User: My target is a glycosyltransferase from Actinomycetes, possibly just one domain of it: MRQELPLVLASLSTTDFPGQQQTLQNILDAAAEMPIRLVLTTGPAVDPAALNPPPNAEVHQYIPHRDVLPRCSAVVGHGGHSTTVQALAHGLPMIIIPMHPLLDQPMVGKAVAASGVGVVLPKNASPEKISTTLARILEDSTYAAAAGVIAERLADGRGTARAADAILDRIR

My starting design is an 80-residue minibinder: SIKLKKLKKAQKDVKKEKNEEERAYKQVGVEFLIQADEEGIGYDKVIKEHISDEKKRKLAKKIVEDIIDKYGIEDLKEQQ

Computed backbone of the complex, before any changes:
Amino acid sequence: MRQELPLVLASLSTTDFPGQQQTLQNILDAAAEMPIRLVLTTGPAVDPAALNPPPNAEVHQYIPHRDVLPRCSAVVGHGGHSTTVQALAHGLPMIIIPMHPLLDQPMVGKAVAASGVGVVLPKNASPEKISTTLARILEDSTYAAAAGVIAERLADGRGTARAADAILDRIR
Amino acid sequence: SIKLKKLKKAQKDVKKEKNEEERAYKQVGVEFLIQADEEGIGYDKVIKEHISDEKKRKLAKKIVEDIIDKYGIEDLKEQQ
Repeated sequence: MRQELPLVLASLSTTDFPGQQQTLQNILDAAAEMPIRLVLTTGPAVDPAALNPPPNAEVHQYIPHRDVLPRCSAVVGHGGHSTTVQALAHGLPMIIIPMHPLLDQPMVGKAVAASGVGVVLPKNASPEKISTTLARILEDSTYAAAAGVIAERLADGRGTARAADAILDRIR
Repeated sequence: SIKLKKLKKAQKDVKKEKNEEERAYKQVGVEFLIQADEEGIGYDKVIKEHISDEKKRKLAKKIVEDIIDKYGIEDLKEQQ
């Protein structure tokens, strides 16, 4: 049976934070050296034409996450509540790259790491560090297993917003 | 709108801020005000959507209010 390459979604903030374009490019550069397919969304603040994607990556300004997430093996996000909850609801392990310390992004990243669902990287993480971390998340089944437990809790609960609040409350 | 033009000017001015940390904090404040204007909601609601920590909420509120005062954007306060 032929194996398809793992699909990864990378989606950062809709707000134009310092360094966001460079972080997006570092994620693209990391994917270039990996046996994966990458779908990366820029949001409204970063022009897709400003990025240089490798052959195994697609860059879009916007894609409905519901069209991509069911096919993904991992998500690279910035720690926003909506993206994090959506990924967890699909049982997906995550890399969290917080883009601003004033926002909840670092705290969400800590919650993801403490739950065993993913890893936090700084926004200046090199392409090599991103690729090594992503490879570990894809290869070590404990991340996906932890994410699956959370997805089952979300399916049993009354909605994804409640689960996100519960996760964040545990870290406090 | 006149409010949006003032917010876009604030956004441009923040990009000129040489202190990287101050620029990043002010940028969040401007973006919160833009979101509040676009969605027709008070900036306190926008702050609560993005920030859970009470100390950070107070800092964000201070930043937003300083921008409002500097650029004369009084209408956004009344939506709270």

How does it sit on the target?

Reply: The prediction can't place it reliably, so there are no starting contacts to describe. Every structure here is computed, and each verdict on binding comes from those modelled interfaces rather than from measurement.

User: Would the binder swap I63V disrupt binding to the target?

Reply: Yes, predicted binding falls. Valine trims one carbon from a hydrophobic side chain in helix 4. Neither version settles into a dependable pose, so contacts can't explain the drop. The starting design remains the running best.

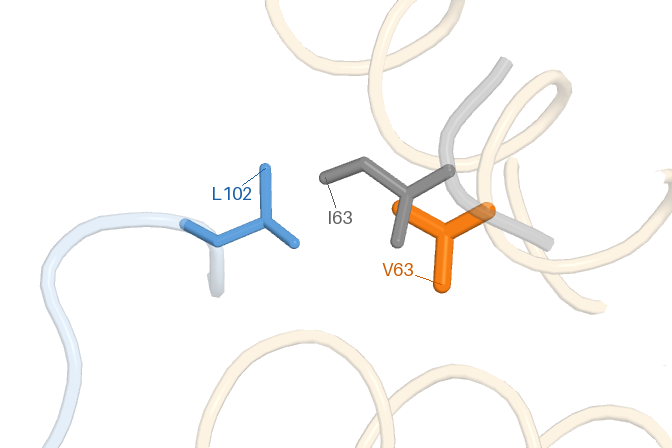
I63V near target L102, with the old side chain in gray, the new one in orange and the target in blue. Only one of the repeated predictions is pictured each time, with dashes for its possible hydrogen bonds; the text goes by what most predictions agree on, which may be fewer bonds.

User: Would you keep the K56E variant or drop it?

Reply: Drop it; modelled binding suffers. The swap turns a positive charge in helix 4 negative. The binder's placement is uncertain with either residue, so I can't tie the loss to a particular partner on the target.

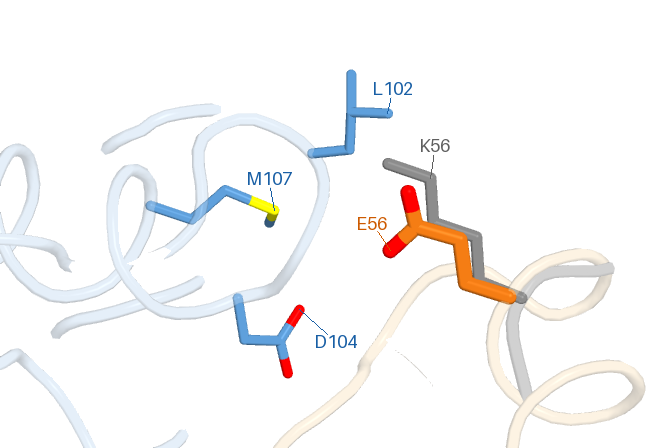
K56E with target L102, D104 and M107, the old binder laid onto the new pose.

User: Is S52K harmful or helpful?

Reply: Harmful, going by the prediction. A small serine in a binder loop becomes a long, positively charged lysine. There is still no trustworthy pose, which leaves the cause open.

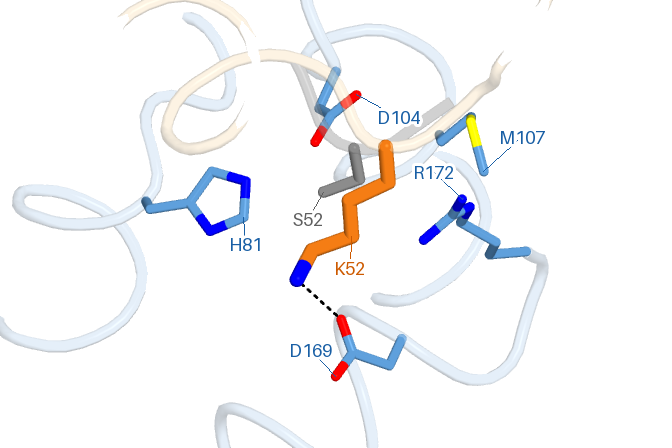
S52K with target H81, D104, M107, D169 and R172.

User: I only have budget for variants that improve binding. Does E31D qualify?

Reply: It qualifies; predicted binding goes up. The binder now takes a definite position, with D31 in helix 2 hydrogen-bonding to T15 in a target loop. Aspartate keeps glutamate's negative charge on a side chain one carbon shorter, and that shorter, less flexible reach may suit the threonine better. This variant becomes the running best.

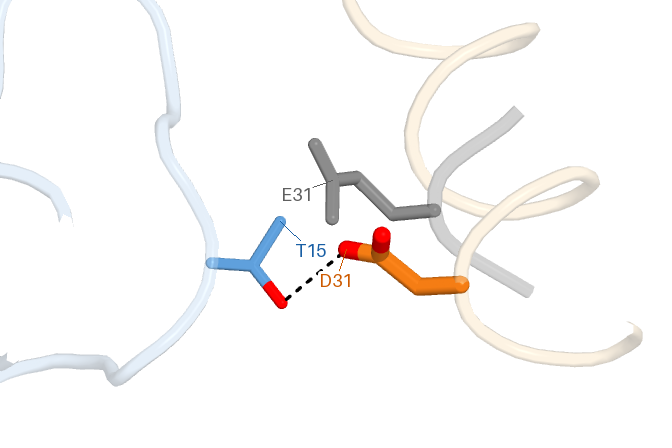
E31D beside target T15.

User: With D31 in place, would I63N disrupt binding?

Reply: Yes, it is predicted to disrupt it badly. Binder I63 only grazes target L102, yet with asparagine the pose becomes unreliable. So slight a contact hardly accounts for the damage. Perhaps isoleucine also supports the packing of helix 4 within the binder, a job a polar amide would do poorly.

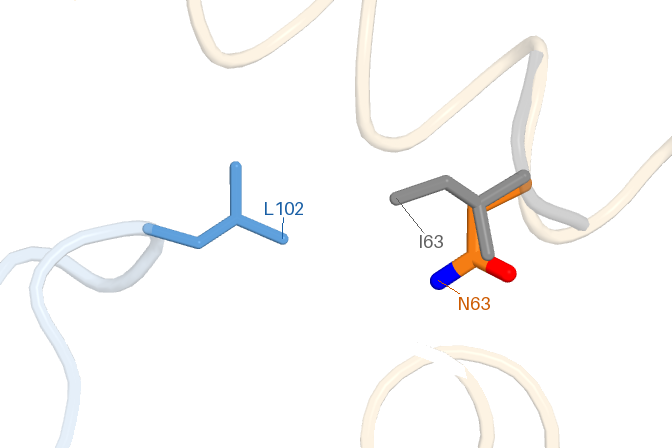
I63N beside target L102.

User: Would you keep S52W or drop it?

Reply: Drop it; computed binding suffers heavily. In the running best, binder S52 hydrogen-bonds to target D104 and R162, makes a further backbone hydrogen bond to D104, and rests against M107. With tryptophan, the binder has no clear placement. The likely reason is that a bulky ring can't reproduce the close polar contacts of a small hydroxyl.

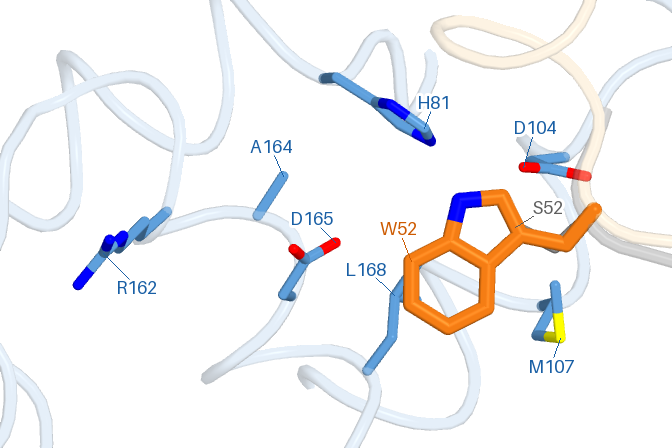
S52W with target H81, D104, M107, R162, A164, D165 and L168.

User: Is I63F harmful or helpful?

Reply: Harmful, the prediction suggests. Isoleucine's light touch on target L102 gives way to an uncertain pose, even though phenylalanine is also hydrophobic. Smaller, polar and aromatic replacements have each lost ground at this helix 4 position, which hints that isoleucine's particular shape matters.

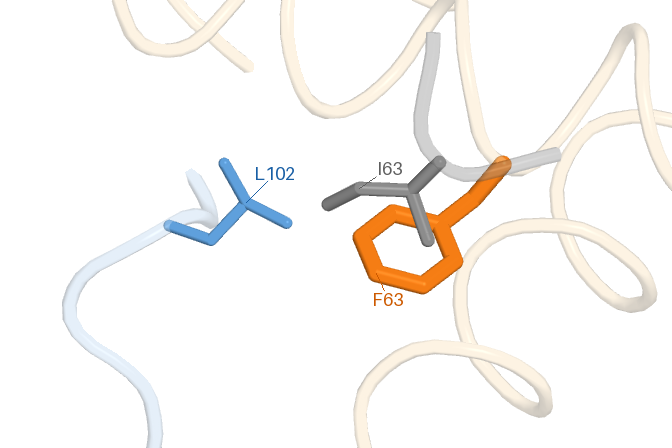
I63F beside target L102.

User: I can only pay for improvements. Does E20V qualify?

Reply: It doesn't; expected binding goes down. Binder E20, in helix 2, lies against target P18, and with valine the complex is no longer well defined. A hydrophobic residue might seem a natural partner for proline, but valine is shorter and less suited to helices than glutamate. Either could contribute, as could losing the charge.

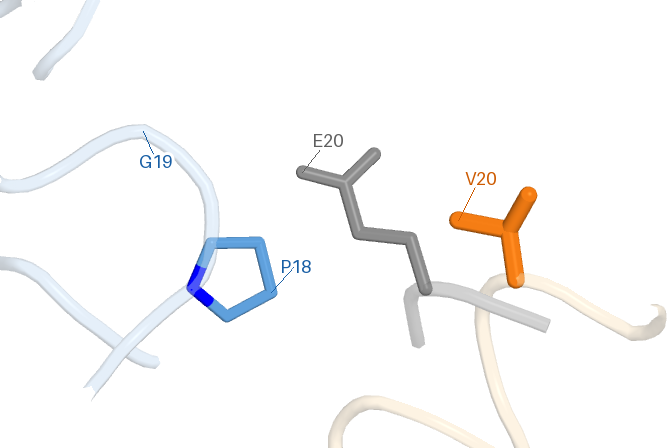
E20V with target P18 and G19.

User: Would V28I disrupt binding to the target?

Reply: No, it greatly enhances predicted binding. Binder V28, in helix 2, nestles among target loop residues F17, H100, L102 and L103, and isoleucine keeps the same partners. Its extra carbon probably fills this largely hydrophobic patch more snugly. A backbone hydrogen bond from binder A24 to target H100 disappears, but the gain comes despite that. The running best now carries E31D and V28I.

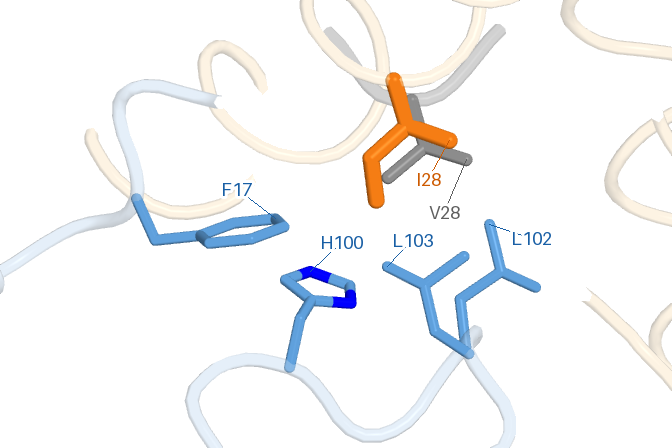
V28I with target F17, H100, L102 and L103.

User: Would you keep the Y25F variant or drop it?

Reply: Drop it; binding is predicted to suffer. Both rings lean on target H100 and L102 from helix 2, so the contacts don't explain the loss. The swap removes only tyrosine's hydroxyl, which may help through its interaction with water or with the rest of the binder.

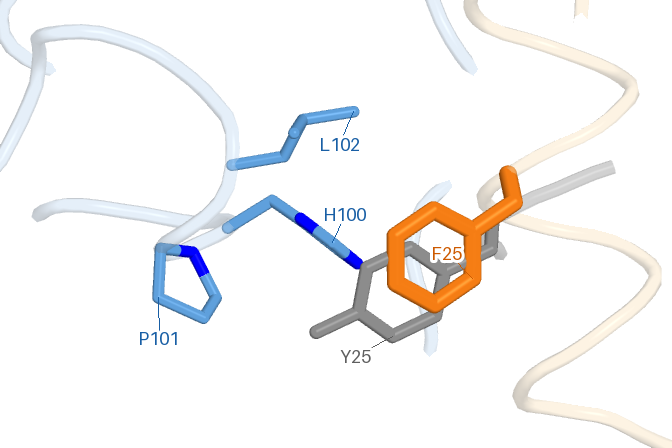
Y25F with target H100, P101 and L102.

User: Is A60R harmful or helpful?

Reply: Very harmful, as modelled. Binder A60, in helix 4, just brushes target L102, and arginine leaves the binder without a settled pose. There may be too little room for a long side chain here, and a charge would be a poor neighbor for leucine.

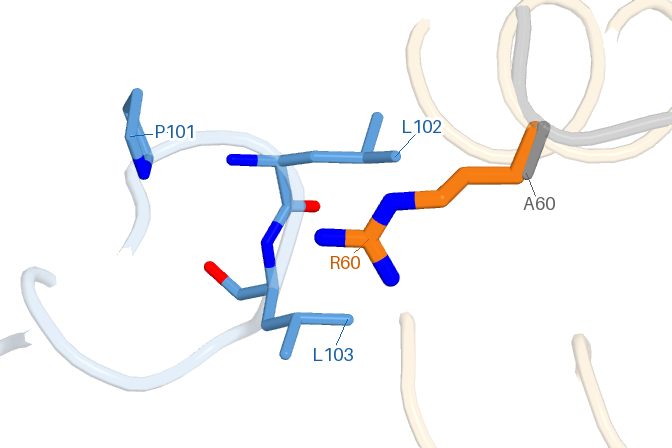
A60R with target P101, L102 and L103, the variant laid onto the earlier design's pose.

User: Does F32I earn a place in a budget reserved for better binding?

Reply: It doesn't; predicted binding drops sharply. Binder F32, one turn along helix 2 from I28, presses against target L103. With isoleucine, the docking becomes uncertain. Both residues are hydrophobic, so the reach and broad face of the aromatic ring seem to be what count.

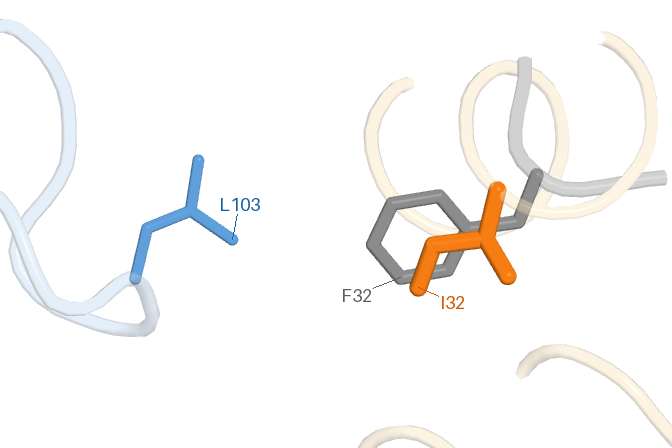
F32I beside target L103.

User: Would E49Q disrupt binding?

Reply: No, modelled binding looks undisturbed. Binder E49, in helix 3, makes glancing contact with target H81 and R162, while glutamine keeps only the touch on H81. Neutralizing the side chain costs nothing evident, which argues against an important charge pairing with that arginine. With no gain either, the running best keeps E49.

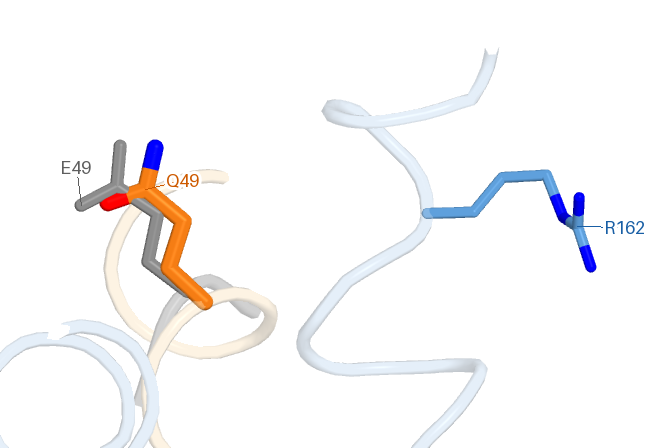
E49Q beside target R162.

User: Would you keep S52F or drop it?

Reply: Drop it; expected binding suffers severely. Phenylalanine has no hydroxyl to take over the loop serine's hydrogen bonds to target D104 and R162, and no reliable pose remains. Target M107 could in principle welcome a hydrophobic neighbor, but the lost bonds and added bulk presumably outweigh that.

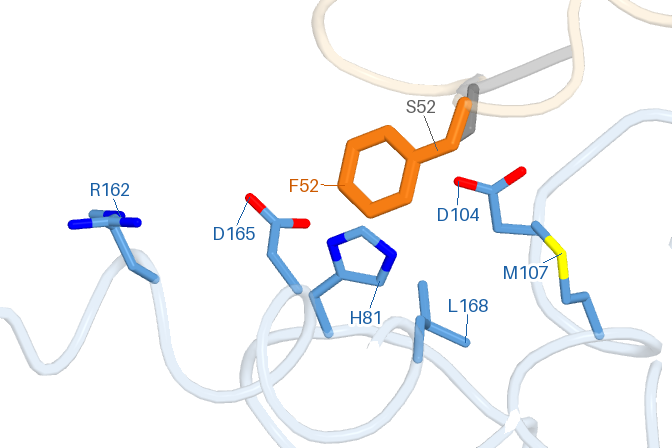
S52F with target H81, D104, M107, R162, D165 and L168.

User: Now that the binder has I28, is S52W harmful or helpful?

Reply: Strongly harmful again in the prediction. Serine's contacts with target D104, M107 and R162 give way to an ill-defined complex, so the improvement in helix 2 apparently can't compensate. Lysine, phenylalanine and tryptophan differ in chemistry but are all much larger than serine, which points to limited room here.

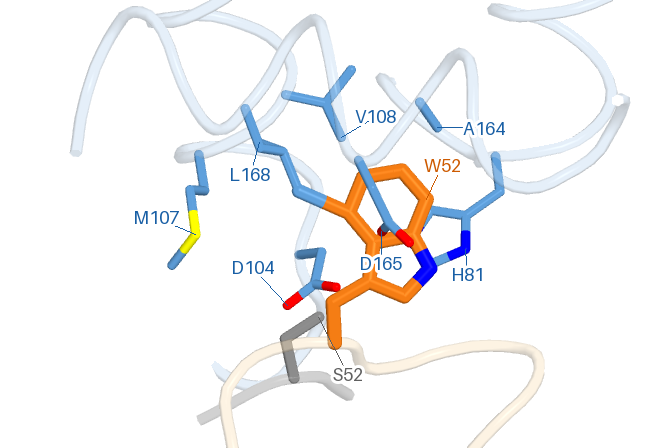
S52W with target H81, D104, M107, V108, A164, D165 and L168.

User: My budget still covers only gains. Does Q27A qualify?

Reply: It qualifies; computed binding rises. Binder Q27, in helix 2, sits against target T15, whereas alanine only skims T15 and D16. Meanwhile, binder D31 gains close packing with T15. Removing the long glutamine may let the aspartate settle onto its hydrogen-bond partner, and alanine's preference for helices could also help. Q27A joins E31D and V28I in the running best.

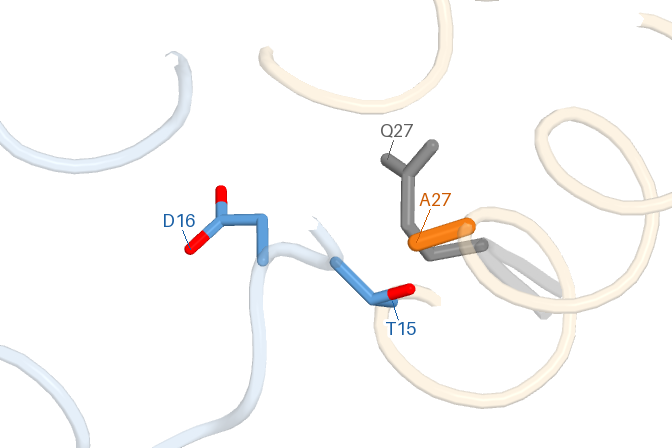
Q27A with target T15 and D16.

User: Would A24N disrupt binding to the target?

Reply: Yes, predicted binding is seriously disrupted. Binder A24, in helix 2, tucks against target P18. Asparagine keeps that contact and also reaches target H100, so the contacts alone don't reveal the problem. One possibility is that its larger, polar side chain crowds the interface and sheds water without gaining a hydrogen bond to the target in return.

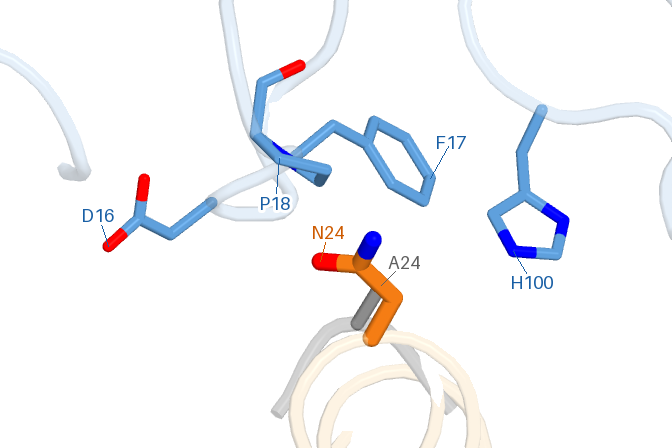
A24N with target D16, F17, P18 and H100.

User: Would you keep the E49F variant or drop it?

Reply: Either way; modelled binding hardly shifts. In the running best, E49 makes a backbone hydrogen bond to target R162. Phenylalanine preserves it and lays its ring against target H81, A161 and R162. The extra contact brings no clear benefit, suggesting, as E49Q does, that this helix 3 side chain matters little. E49 stays.

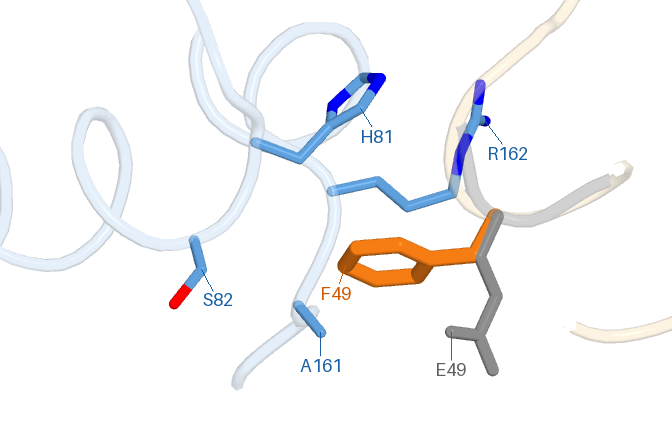
E49F with target H81, S82, A161 and R162.

User: Which design comes out best overall?

Reply: The one combining Q27A, V28I and E31D: SIKLKKLKKAQKDVKKEKNEEERAYKAIGVDFLIQADEEGIGYDKVIKEHISDEKKRKLAKKIVEDIIDKYGIEDLKEQQ

It is predicted to bind far better than the starting design, and its interface is modelled with confidence. All three retained swaps lie in helix 2.

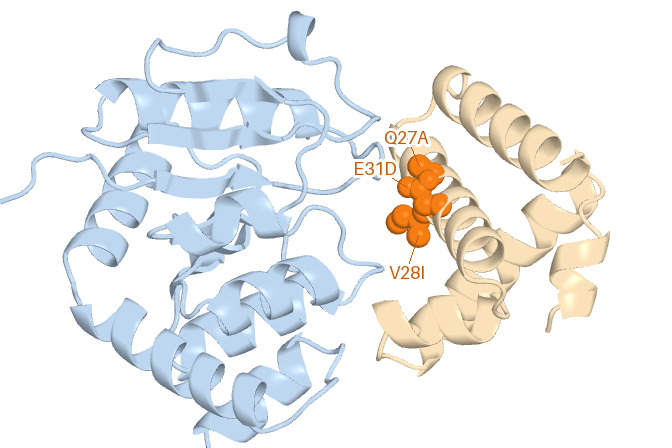
The whole final complex, with the target pale blue, the binder pale orange and the side chains from Q27A, V28I and E31D as orange spheres.

User: What does this target want from a binder?

Reply: The predictions favor a helix fitted closely to the target's loop residues F17, H100, L102 and L103. On the binder, that means isoleucine at 28 reaching across this patch, tyrosine at 25 against target H100 and L102, and phenylalanine at 32 against target L103. Beside target T15, they favor a short, hydrogen-bonding aspartate at 31 with a small alanine at 27. Against target P18, they prefer glutamate to valine at 20 and alanine to asparagine at 24.

The other apparent anchor is binder S52, a small polar residue that hydrogen-bonds to target D104 and R162. Around it, binder K48 and E49 make backbone hydrogen bonds to target R162, and the backbone of binder H50 pairs with that of target D104. Binder I51, K56 and L59 gather around target L102, with K56 also bonding to the backbone of target P101. Of these supporting positions, only 49 and 56 are probed by swaps: 49 tolerates glutamine or phenylalanine, while reversing the charge at 56 hurts the starting design.

The predictions argue against bulky residues at binder position 52, arginine at 60, and valine, asparagine or phenylalanine in place of I63, even though 60 and 63 have little direct contact with the target. They appear to reward a precise fit, since the added contacts of A24N and E49F bring no gain, while a single carbon added at 28 or removed at 31 does.